The target was the DinB-like domain-containing protein from Bacillales, of which the chain shown may be a single domain: MKLVAFFPYRNDVRKILIPYLNQLTEEQWYATHPAHPNSIAWIVEHIARSEDEWINVISFKGTCQLSKTMDHPQQILQAYIDIRNQTDLKLNSMIYDEYAPAIQLPRFSDGWEPPSAPTLRWIFHHVFDHESYHVGQIGVIARLNGFPGPLF

The starting binder was a nanobody, numbered here sequentially from its first residue rather than by an antibody scheme: QVQLQESGGGLVQAGDSLRLSCAASGRTSSINAMGWFRQAPGKEREFVAASGRKTFYADSVKGRFTISRNNAKNTVYLQMNSLKPEDTAVYYCVAQARGSLSLVDVEELYDYWGQGTQVTVSS

Predicted structure:
Amino acid sequence: MKLVAFFPYRNDVRKILIPYLNQLTEEQWYATHPAHPNSIAWIVEHIARSEDEWINVISFKGTCQLSKTMDHPQQILQAYIDIRNQTDLKLNSMIYDEYAPAIQLPRFSDGWEPPSAPTLRWIFHHVFDHESYHVGQIGVIARLNGFPGPLF
Amino acid sequence: QVQLQESGGGLVQAGDSLRLSCAASGRTSSINAMGWFRQAPGKEREFVAASGRKTFYADSVKGRFTISRNNAKNTVYLQMNSLKPEDTAVYYCVAQARGSLSLVDVEELYDYWGQGTQVTVSS
Repeated sequence: MKLVAFFPYRNDVRKILIPYLNQLTEEQWYATHPAHPNSIAWIVEHIARSEDEWINVISFKGTCQLSKTMDHPQQILQAYIDIRNQTDLKLNSMIYDEYAPAIQLPRFSDGWEPPSAPTLRWIFHHVFDHESYHVGQIGVIARLNGFPGPLF
Repeated sequence: QVQLQESGGGLVQAGDSLRLSCAASGRTSSINAMGWFRQAPGKEREFVAASGRKTFYADSVKGRFTISRNNAKNTVYLQMNSLKPEDTAVYYCVAQARGSLSLVDVEELYDYWGQGTQVTVSS
């Protein structure tokens, strides 16, 4: 069984999010609120960089694929799209191994540890869950700043 | 754009103490974590210590080295006690930008590196 078979709906969230982000003004991309100080721009970049790091650095022991700097919303959105295209290529090339060992994780600065054994399947699951979690925050930031969030 | 400046390296005897300092300047509001890597002659660079929300140490230095941070001055310190000849290395100050996973012991994820300071421990 290919590993991709466990994640057939992984792209559904971004099918909604990408058109929504394309309609935002630059002001909306960078809006902040005291109750949630991170902007939509920060969150979308964080989703993309977290995916890059989990997959390319932690899991495959390689290097980051995304540029170190992103100065404009269109660059951030493109990075979000590009890293998933790369993730999909890796995911489609892999066979599921039920007996695969947990991947040795680096140390997180806040002391975070995974709630389950960090197998490759778990890491992909976590990447997609982490995306959805932050997309929910985008909806909150939008409403706090007086404009509509994405419709799911 | 962050610049890191190390100081405090030198030549000491086994058993001595030494304190390294690293001051960050420039766009320091983008810094998530600061820390130290080292490279002994002929060896790969290795993680030493990091200060983010918590502090972390390589097993080889735990109990002997202490990392501390002055956020107001954007400065990180490495107090090195009970130094051994195997601690001889170039010590690099490192800083990690916001927007990443904040992984403290993966050198690839540090955006900013100092030029390094030599620490030599003679027996």

Every structure and every effect on binding reported here was computed by a structure prediction model that scores interfaces; none was measured.

Trial 1 combined three substitutions in the long third binding loop (CDR3): serine 100 to glycine, serine 102 to aspartate and aspartate 105 to glutamate. Predicted affinity was much higher than for the starting design, and all three became part of the incumbent. Residue 100 sat loosely near the target's His46 and Glu53 before and after. Position 102 kept its backbone hydrogen bonds to the target's Ser109. Glutamate 105, like aspartate before it, used its side chain to hydrogen-bond the backbone of the target's Arg107 and to form a salt bridge with that residue. The clearest addition lay elsewhere, where the binder's unchanged Arg53 gained a salt bridge with the target's Asp110. That extra charge pairing may have contributed, but the contacts do not account for so large a change or divide it among the three.

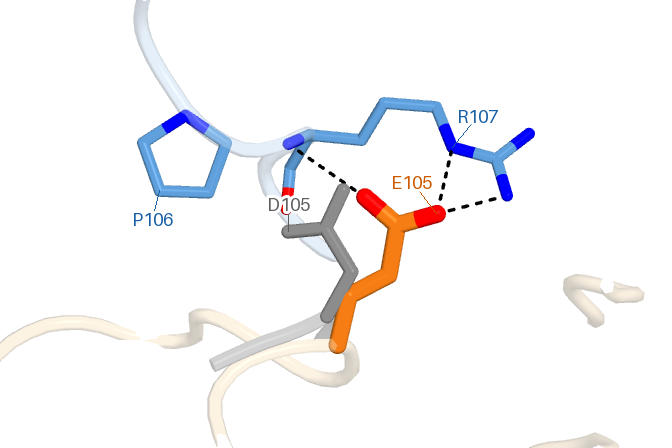
Aspartate 105 to glutamate beside the target's Pro106 and Arg107, with the old side chain in gray, the new one in orange and the target's residues in blue. Only one of the repeated predictions is pictured each time, with dashes for its possible hydrogen bonds; the text counts only contacts that most of the models share.

Trial 2 changed phenylalanine 56 to tyrosine, in the second binding loop (CDR2), and leucine 109 to proline, in CDR3. The pair was strongly disfavored by the calculation, and the incumbent was retained. Phe56 had rested on the target's Arg107 and Ser109, and Leu109 on its Glu53. With both replaced, the model no longer settled on a reliable placement, so there were no new contacts to compare. Proline's rigid ring may have disturbed the shape of the loop, although the trial could not separate its effect from that of tyrosine.

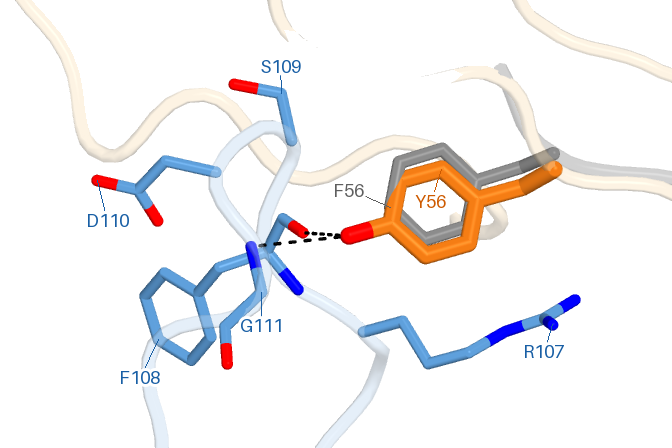
Phenylalanine 56 to tyrosine, shown with the target's Arg107, Phe108, Ser109, Asp110 and Gly111.

In trial 3, glycine 99 to serine was paired with leucine 109 to tyrosine, both in CDR3. The result was a large predicted loss, and neither substitution was kept. Gly99 had made a backbone hydrogen bond to the target's His46; serine lost it and only hovered near His46 and Arg49. Tyrosine 109 kept the contact with Glu53 and added one with Val57. Elsewhere, the binder's Lys54 lost its backbone pairing with the target's Ser109, and Glu105 lost its hydrogen bond to the backbone of Arg107. Three missing hydrogen bonds plausibly outweighed the added tyrosine contact.

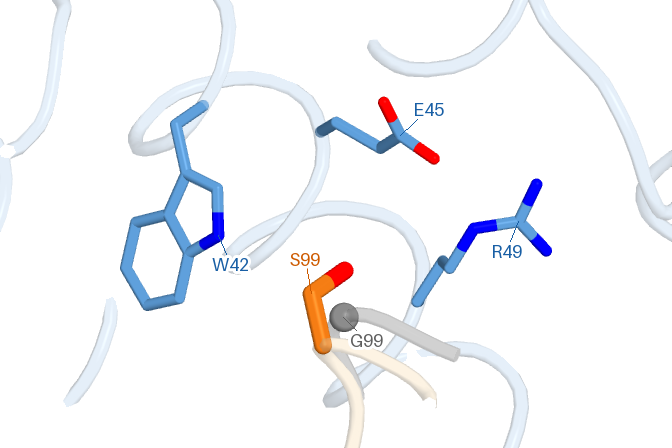
Glycine 99 to serine, shown with the target's Trp42, Glu45 and Arg49.

Trial 4 tested glycine 99 to valine together with leucine 103 to histidine. Predicted affinity was lower than the incumbent's, which therefore stood. Valine 99 held the backbone hydrogen bond to His46 and gained contact with the target's Glu45, His46 and Arg49. Histidine 103 touched the same three residues as leucine had: Ile58, Pro106 and Phe108. The binder's Asp102 lost one of its backbone hydrogen bonds to Ser109, while Arg53 gained one there. A likely weakness was histidine's polar ring in a largely nonpolar setting, though valine may also have played a part.

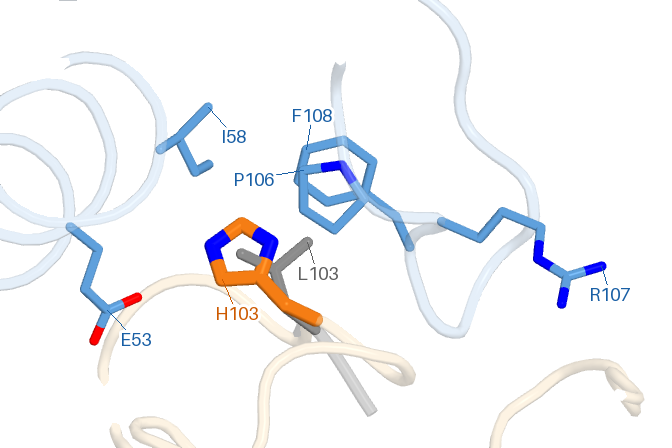
Leucine 103 to histidine, shown with the target's Glu53, Ile58, Pro106, Arg107 and Phe108.

Trial 5 joined phenylalanine 56 to glutamine with glutamate 105 to tryptophan. The combination was disfavored by the calculation and was set aside. Glutamine 56 exchanged phenylalanine's packing on Arg107 and Ser109 for a side-chain hydrogen bond to the backbone of Ser109. Tryptophan 105 still lay against Arg107 and hydrogen-bonded its backbone, but the salt bridge was gone, as expected when a neutral side chain replaces a charged one. The binder's Arg53 also lost its contact and salt bridge with Asp110. The lost charge pairing offers a reasonable explanation, without showing which substitution mattered more.

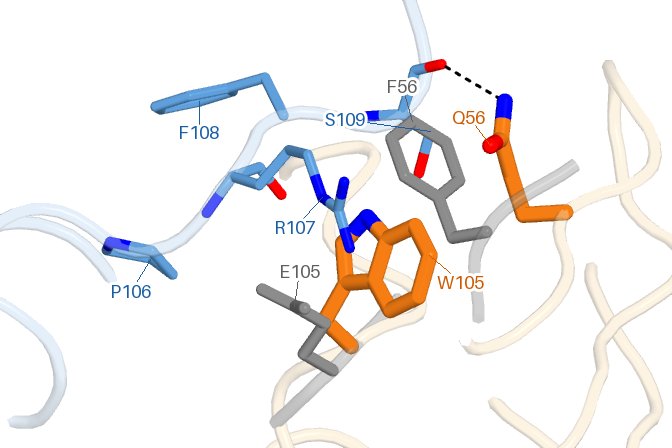
Glutamate 105 to tryptophan and phenylalanine 56 to glutamine, shown with the target's Pro106, Arg107, Phe108 and Ser109.

Trial 6 changed arginine 98 to lysine and aspartate 111 to glutamine, near the two ends of the CDR3 contact region. Predicted affinity was essentially unchanged, and the incumbent was kept. Arg98 had stood close to the target's Arg49, a pairing of like charges; lysine came only loosely near Trp42, Glu45 and Arg49. Glutamine 111 gained a backbone hydrogen bond to the target's Lys68 and packed against it, where aspartate had made little contact. Against this, the binder's Lys54 lost its backbone pairing with Ser109 and its contact with Asp110. These gains and losses may roughly have cancelled.

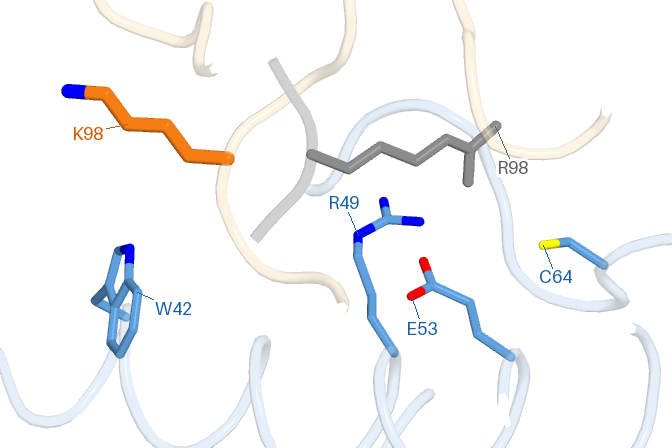
Arginine 98 to lysine, shown with the target's Trp42, Arg49, Glu53 and Cys64.

Trial 7 replaced leucine 103 with phenylalanine and glutamate 105 with valine. A large predicted loss followed, so both original residues remained. Leu103 had packed among Ile58, Pro106 and Phe108, while Glu105 had paired with Arg107. The model found no dependable placement for the altered design. Valine cannot replace glutamate's negative charge opposite arginine, which probably hurt, but the bulkier phenylalanine was never tested alone.

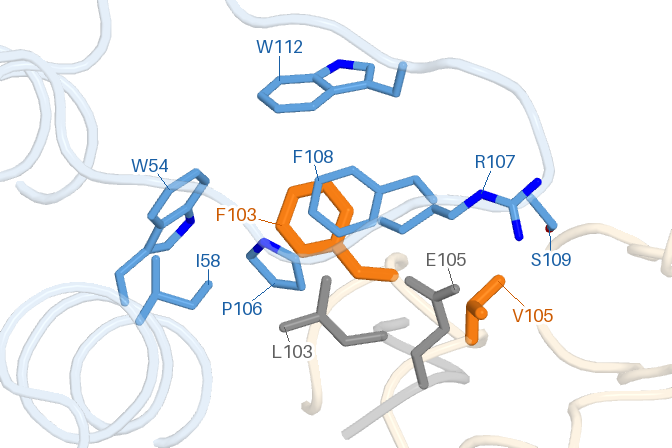
Leucine 103 to phenylalanine and glutamate 105 to valine, shown with the target's Trp54, Ile58, Pro106, Arg107, Phe108, Ser109 and Trp112.

Trial 8 made three CDR3 substitutions: leucine 103 to tyrosine, valine 106 to isoleucine and aspartate 111 to histidine. Predicted affinity decreased, and none was carried forward. Tyrosine 103 still met Ile58, Pro106 and Phe108, and isoleucine 106 still rested on Pro106. Histidine 111 even gained a backbone hydrogen bond and packing at Lys68. The listed contacts therefore do not explain the decrease. Tyrosine's added bulk and polar hydroxyl are possible causes, no more.

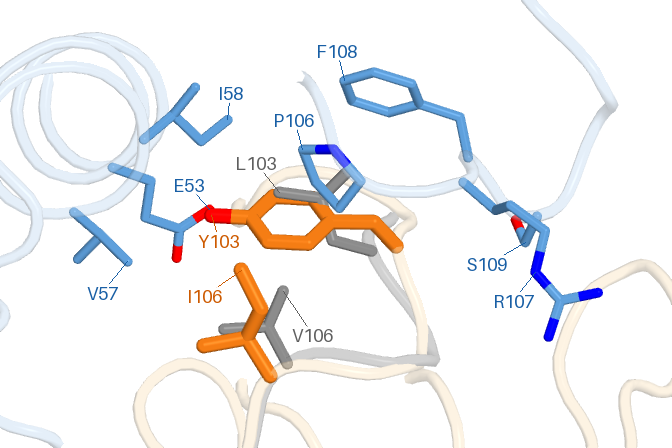
Leucine 103 to tyrosine and valine 106 to isoleucine, shown with the target's Glu53, Val57, Ile58, Pro106, Arg107, Phe108 and Ser109.

Trial 9 paired glycine 99 to glutamine with leucine 103 to valine. The calculation favored the pair, which joined the incumbent. Glutamine 99 preserved the backbone hydrogen bond to His46 and brought a side chain against the target's Trp42 and Glu45, where glycine had none to offer. Valine 103 gave up contact with Ile58 but stayed on Pro106 and Phe108. The binder's Glu108 and Leu109 both gained contact with Val57. Glutamine's added reach is a plausible source of the predicted gain, though valine's share remains unknown.

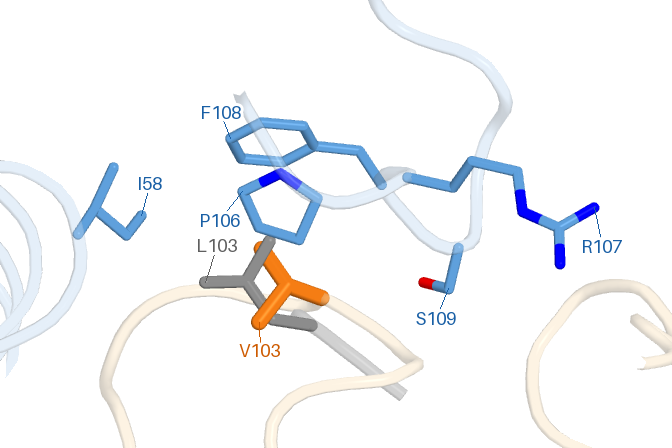
Leucine 103 to valine, shown with the target's Ile58, Pro106, Arg107, Phe108 and Ser109.

Trial 10 combined tyrosine 57 to valine, in CDR2, with glycine 100 to tyrosine, in CDR3. Predicted affinity was lower, leaving the incumbent in place. Valine 57 preserved the backbone hydrogen bond to the target's Arg107. Tyrosine 100 packed on Glu53, but its neighbors fared less well: the binder's Arg98 lost a salt bridge with Glu53, and Gln99 lost its backbone hydrogen bond to His46. A large ring in place of glycine may have crowded these neighbors, although the change at position 57 cannot be ruled out.

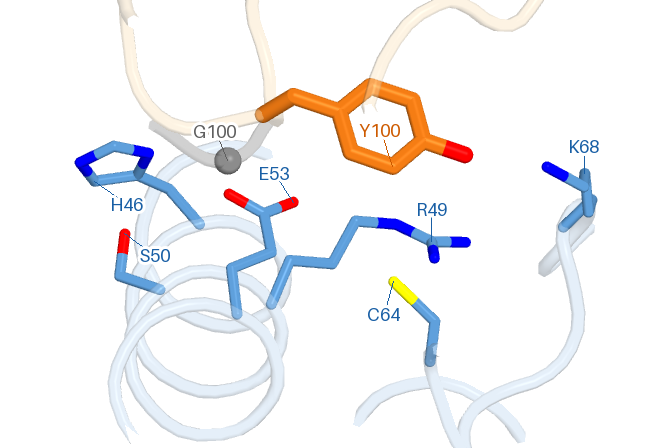
Glycine 100 to tyrosine, shown with the target's His46, Arg49, Ser50, Glu53, Cys64 and Lys68.

Trial 11 brought together phenylalanine 56 to isoleucine, aspartate 102 to leucine and leucine 109 to arginine. This set was disfavored by the calculation and discarded. Isoleucine 56 kept Arg107 but lost Ser109. Leucine 102 retained both backbone hydrogen bonds to Ser109 and added contact with Asp110. Arginine 109 formed a salt bridge with the target's Glu53, yet the binder's Arg98 lost its own with the same residue, and contact between position 109 and Val57 disappeared. The new charge pairing may thus have been more an exchange than a gain.

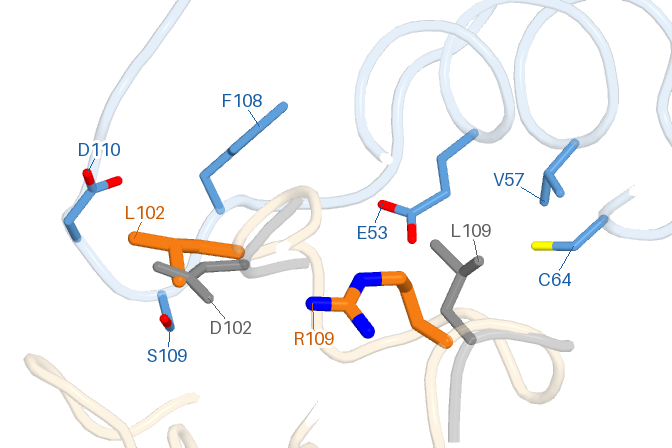
Aspartate 102 to leucine and leucine 109 to arginine, shown with the target's Glu53, Val57, Cys64, Phe108, Ser109 and Asp110.

Trial 12 changed phenylalanine 56 to leucine and leucine 109 to valine. It gave a predicted gain, and both substitutions entered the incumbent. Leucine 56 covered Arg107 and Ser109 just as phenylalanine had. Valine 109 stayed on Glu53 but lost Val57. The binder's Arg53 and Lys54 each acquired a backbone hydrogen bond to Ser109, while Arg98 lost its salt bridge with Glu53 and Val104 lost its backbone pairing with Arg107. The smaller side chains may have let CDR2 settle more closely on Ser109, but with contacts both won and lost, that reading is tentative.

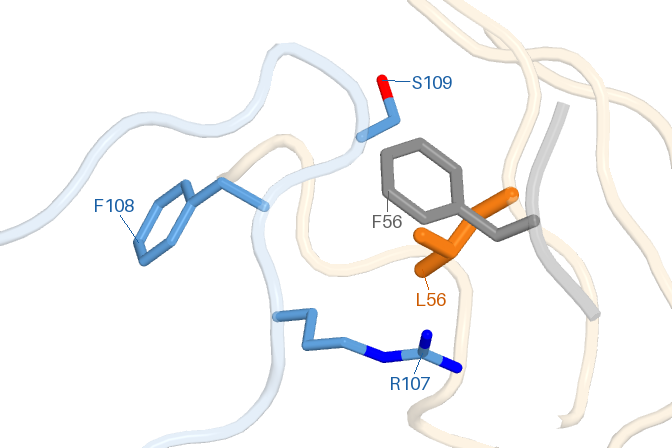
Phenylalanine 56 to leucine, shown with the target's Arg107, Phe108 and Ser109.

Trial 13 shortened two CDR3 side chains, with arginine 98 to serine and valine 103 to alanine. The calculation showed no meaningful change, and the incumbent was not replaced. Serine 98 still packed on Arg49 while removing the nearby like charge. Alanine 103 still touched Pro106 and Phe108. The binder's Gln99 lost its hydrogen bond to the target's Trp42. Relief of charge repulsion may have offset that loss.

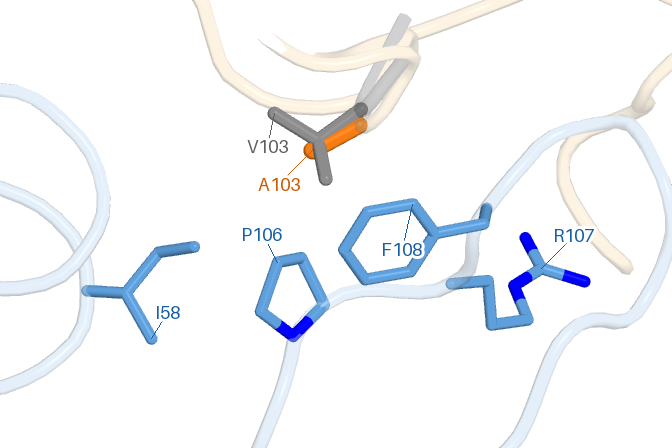
Valine 103 to alanine, shown with the target's Ile58, Pro106, Arg107 and Phe108.

Trial 14 tried alanine 58 to tyrosine, in CDR2, alongside glycine 100 to tyrosine. Predicted affinity fell sharply, and neither was adopted. Tyrosine 58 remained only loosely near Arg107, as alanine had been. Tyrosine 100 formed a hydrogen bond with Arg49 and packed on Arg49 and Glu53. Even so, the binder's Lys54 lost its backbone hydrogen bond to Ser109, Arg53 its contact with Asp110, and Gln99 its hydrogen bond to Trp42. The bulk of two added rings may have shifted both loops, at a cost their own contacts did not repay.

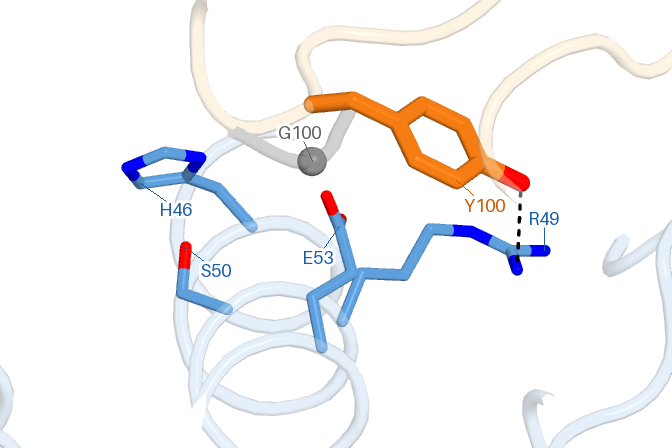
Glycine 100 to tyrosine, shown with the target's His46, Arg49, Ser50 and Glu53.

Trial 15 introduced leucine 56 to valine and valine 104 to isoleucine. There was a large predicted loss, and the incumbent held. Valine 56, shorter than leucine, kept Ser109 but no longer reached Arg107. Isoleucine 104 packed on Ser109 as valine had. The binder's Arg53 and Lys54 lost their backbone hydrogen bonds to Ser109, although Arg98 gained a salt bridge with Glu53. Weaker anchoring at Ser109 fits the result, but the two substitutions were not separated.

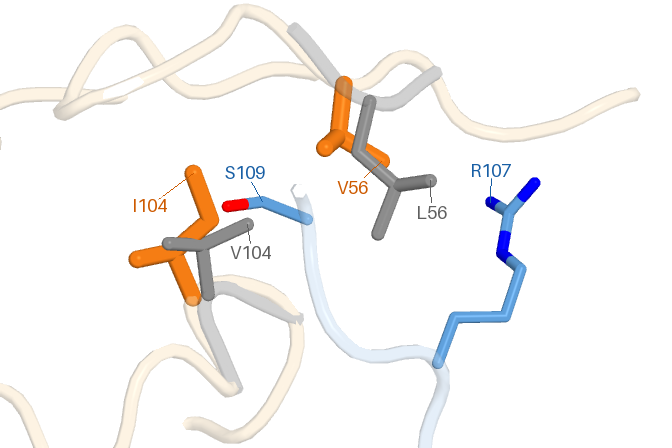
Leucine 56 to valine and valine 104 to isoleucine, shown with the target's Arg107 and Ser109.

Trial 16 changed glycine 100 to glutamate and aspartate 102 to alanine. The pair was strongly disfavored by the calculation and went no further. Gly100 had lain near the target's Glu53. Asp102 had bonded to Ser109 through both its backbone and its side chain, despite the like charge of nearby Asp110. The altered design had no reliable modelled placement. Alanine cannot make the side-chain hydrogen bonds of aspartate, and glutamate would bring a negative charge toward Glu53; either could have contributed.

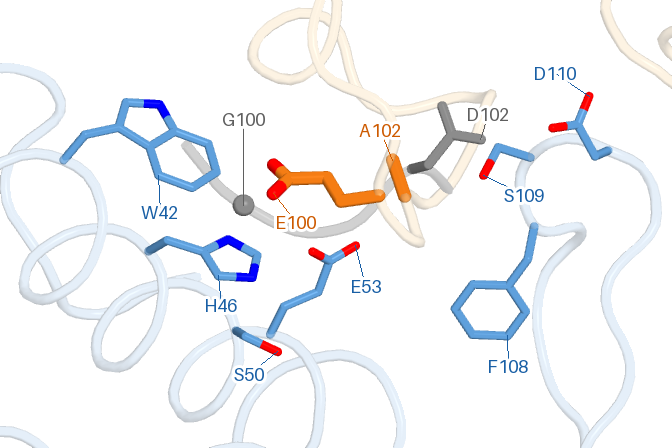
Aspartate 102 to alanine and glycine 100 to glutamate, shown with the target's Trp42, His46, Ser50, Glu53, Phe108, Ser109 and Asp110.

Trial 17 paired lysine 54 to glutamine with glutamate 105 to methionine. Predicted affinity was far lower, and the incumbent remained. Glutamine 54 reproduced lysine's backbone hydrogen bond to Ser109 and its contact with Asp110. Methionine 105 still packed on Pro106 and Arg107 but lost both the hydrogen bond to Arg107's backbone and the salt bridge. With no charge on methionine, that loss is the likelier explanation, though lysine's charge was removed in the same trial.

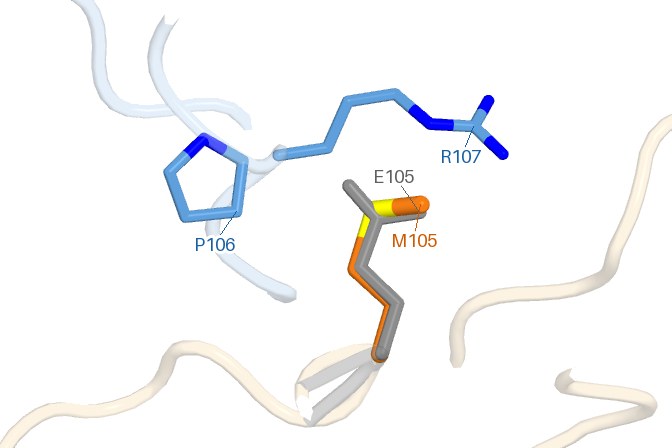
Glutamate 105 to methionine, shown with the target's Pro106 and Arg107.

Trial 18 made three CDR3 substitutions: arginine 98 to tyrosine, glutamine 99 to glycine and valine 103 to leucine. The outcome was a predicted loss, and all three were rejected. Tyrosine 98 packed on Trp42 instead of Arg49. Glycine 99 kept the backbone hydrogen bond to His46 but lost glutamine's hydrogen bond to Trp42 and its packing on Trp42, Glu45 and His46. Leucine 103 regained Ile58. The missing glutamine side chain may explain much of the loss, with tyrosine's part unresolved.

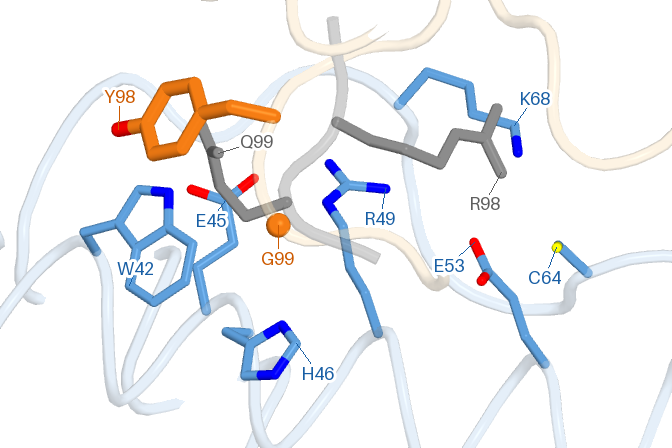
Glutamine 99 to glycine and arginine 98 to tyrosine, shown with the target's Trp42, Glu45, His46, Arg49, Glu53, Cys64 and Lys68.

The incumbent established in trial 12 was therefore the best design overall, with a large predicted gain over the starting nanobody: QVQLQESGGGLVQAGDSLRLSCAASGRTSSINAMGWFRQAPGKEREFVAASGRKTLYADSVKGRFTISRNNAKNTVYLQMNSLKPEDTAVYYCVAQARQGLDVVEVEEVYDYWGQGTQVTVSS

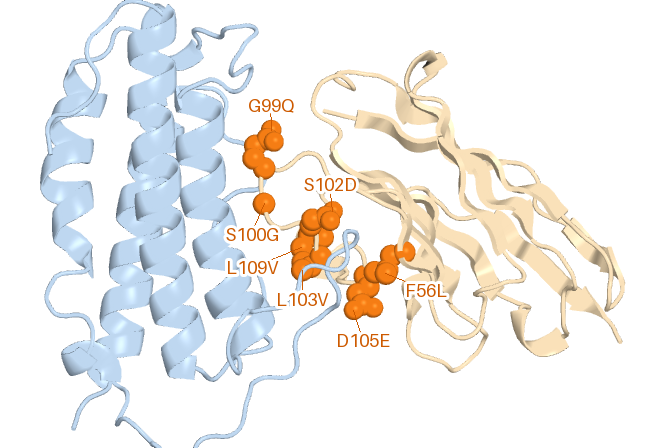
The whole final complex, with the target in pale blue, the binder in pale orange and the side chains that differ from the start as orange spheres.

Taken together, the predictions favor a binder that grips the target's 106 to 110 loop with CDR2 and CDR3 while the start of CDR3 rests on the helix carrying Trp42, His46, Arg49 and Glu53. Position 105 calls for an acidic side chain to pair with Arg107; tryptophan, valine and methionine all accompanied predicted losses. Position 102 is best served by aspartate, which can bond to Ser109, while leucine and alanine appeared only in disfavored sets.

Nonpolar side chains of moderate size suit positions 56, 103 and 109. At 56, leucine is favored, with phenylalanine acceptable in earlier incumbents; tyrosine, glutamine, isoleucine and valine came with losses. At 103, valine is favored and alanine looked tolerable, whereas histidine, phenylalanine and tyrosine are best avoided. At 109, valine or leucine is preferable to proline, tyrosine or arginine. Position 99 favors glutamine, which reaches Trp42 and Glu45, and position 100 favors glycine over tyrosine or glutamate. Position 98 appears more forgiving, since lysine and serine each left the prediction about level.

Some contacts were never tested by substitution, including Leu101 against Ser50, Glu53 and Trp54, and the Arg53 salt bridge with Asp110; keeping them is a cautious choice, not a demonstrated need. Because every trial changed at least two residues, these preferences belong to combinations and remain provisional position by position. Whether any of these designs binds in reality is unknown.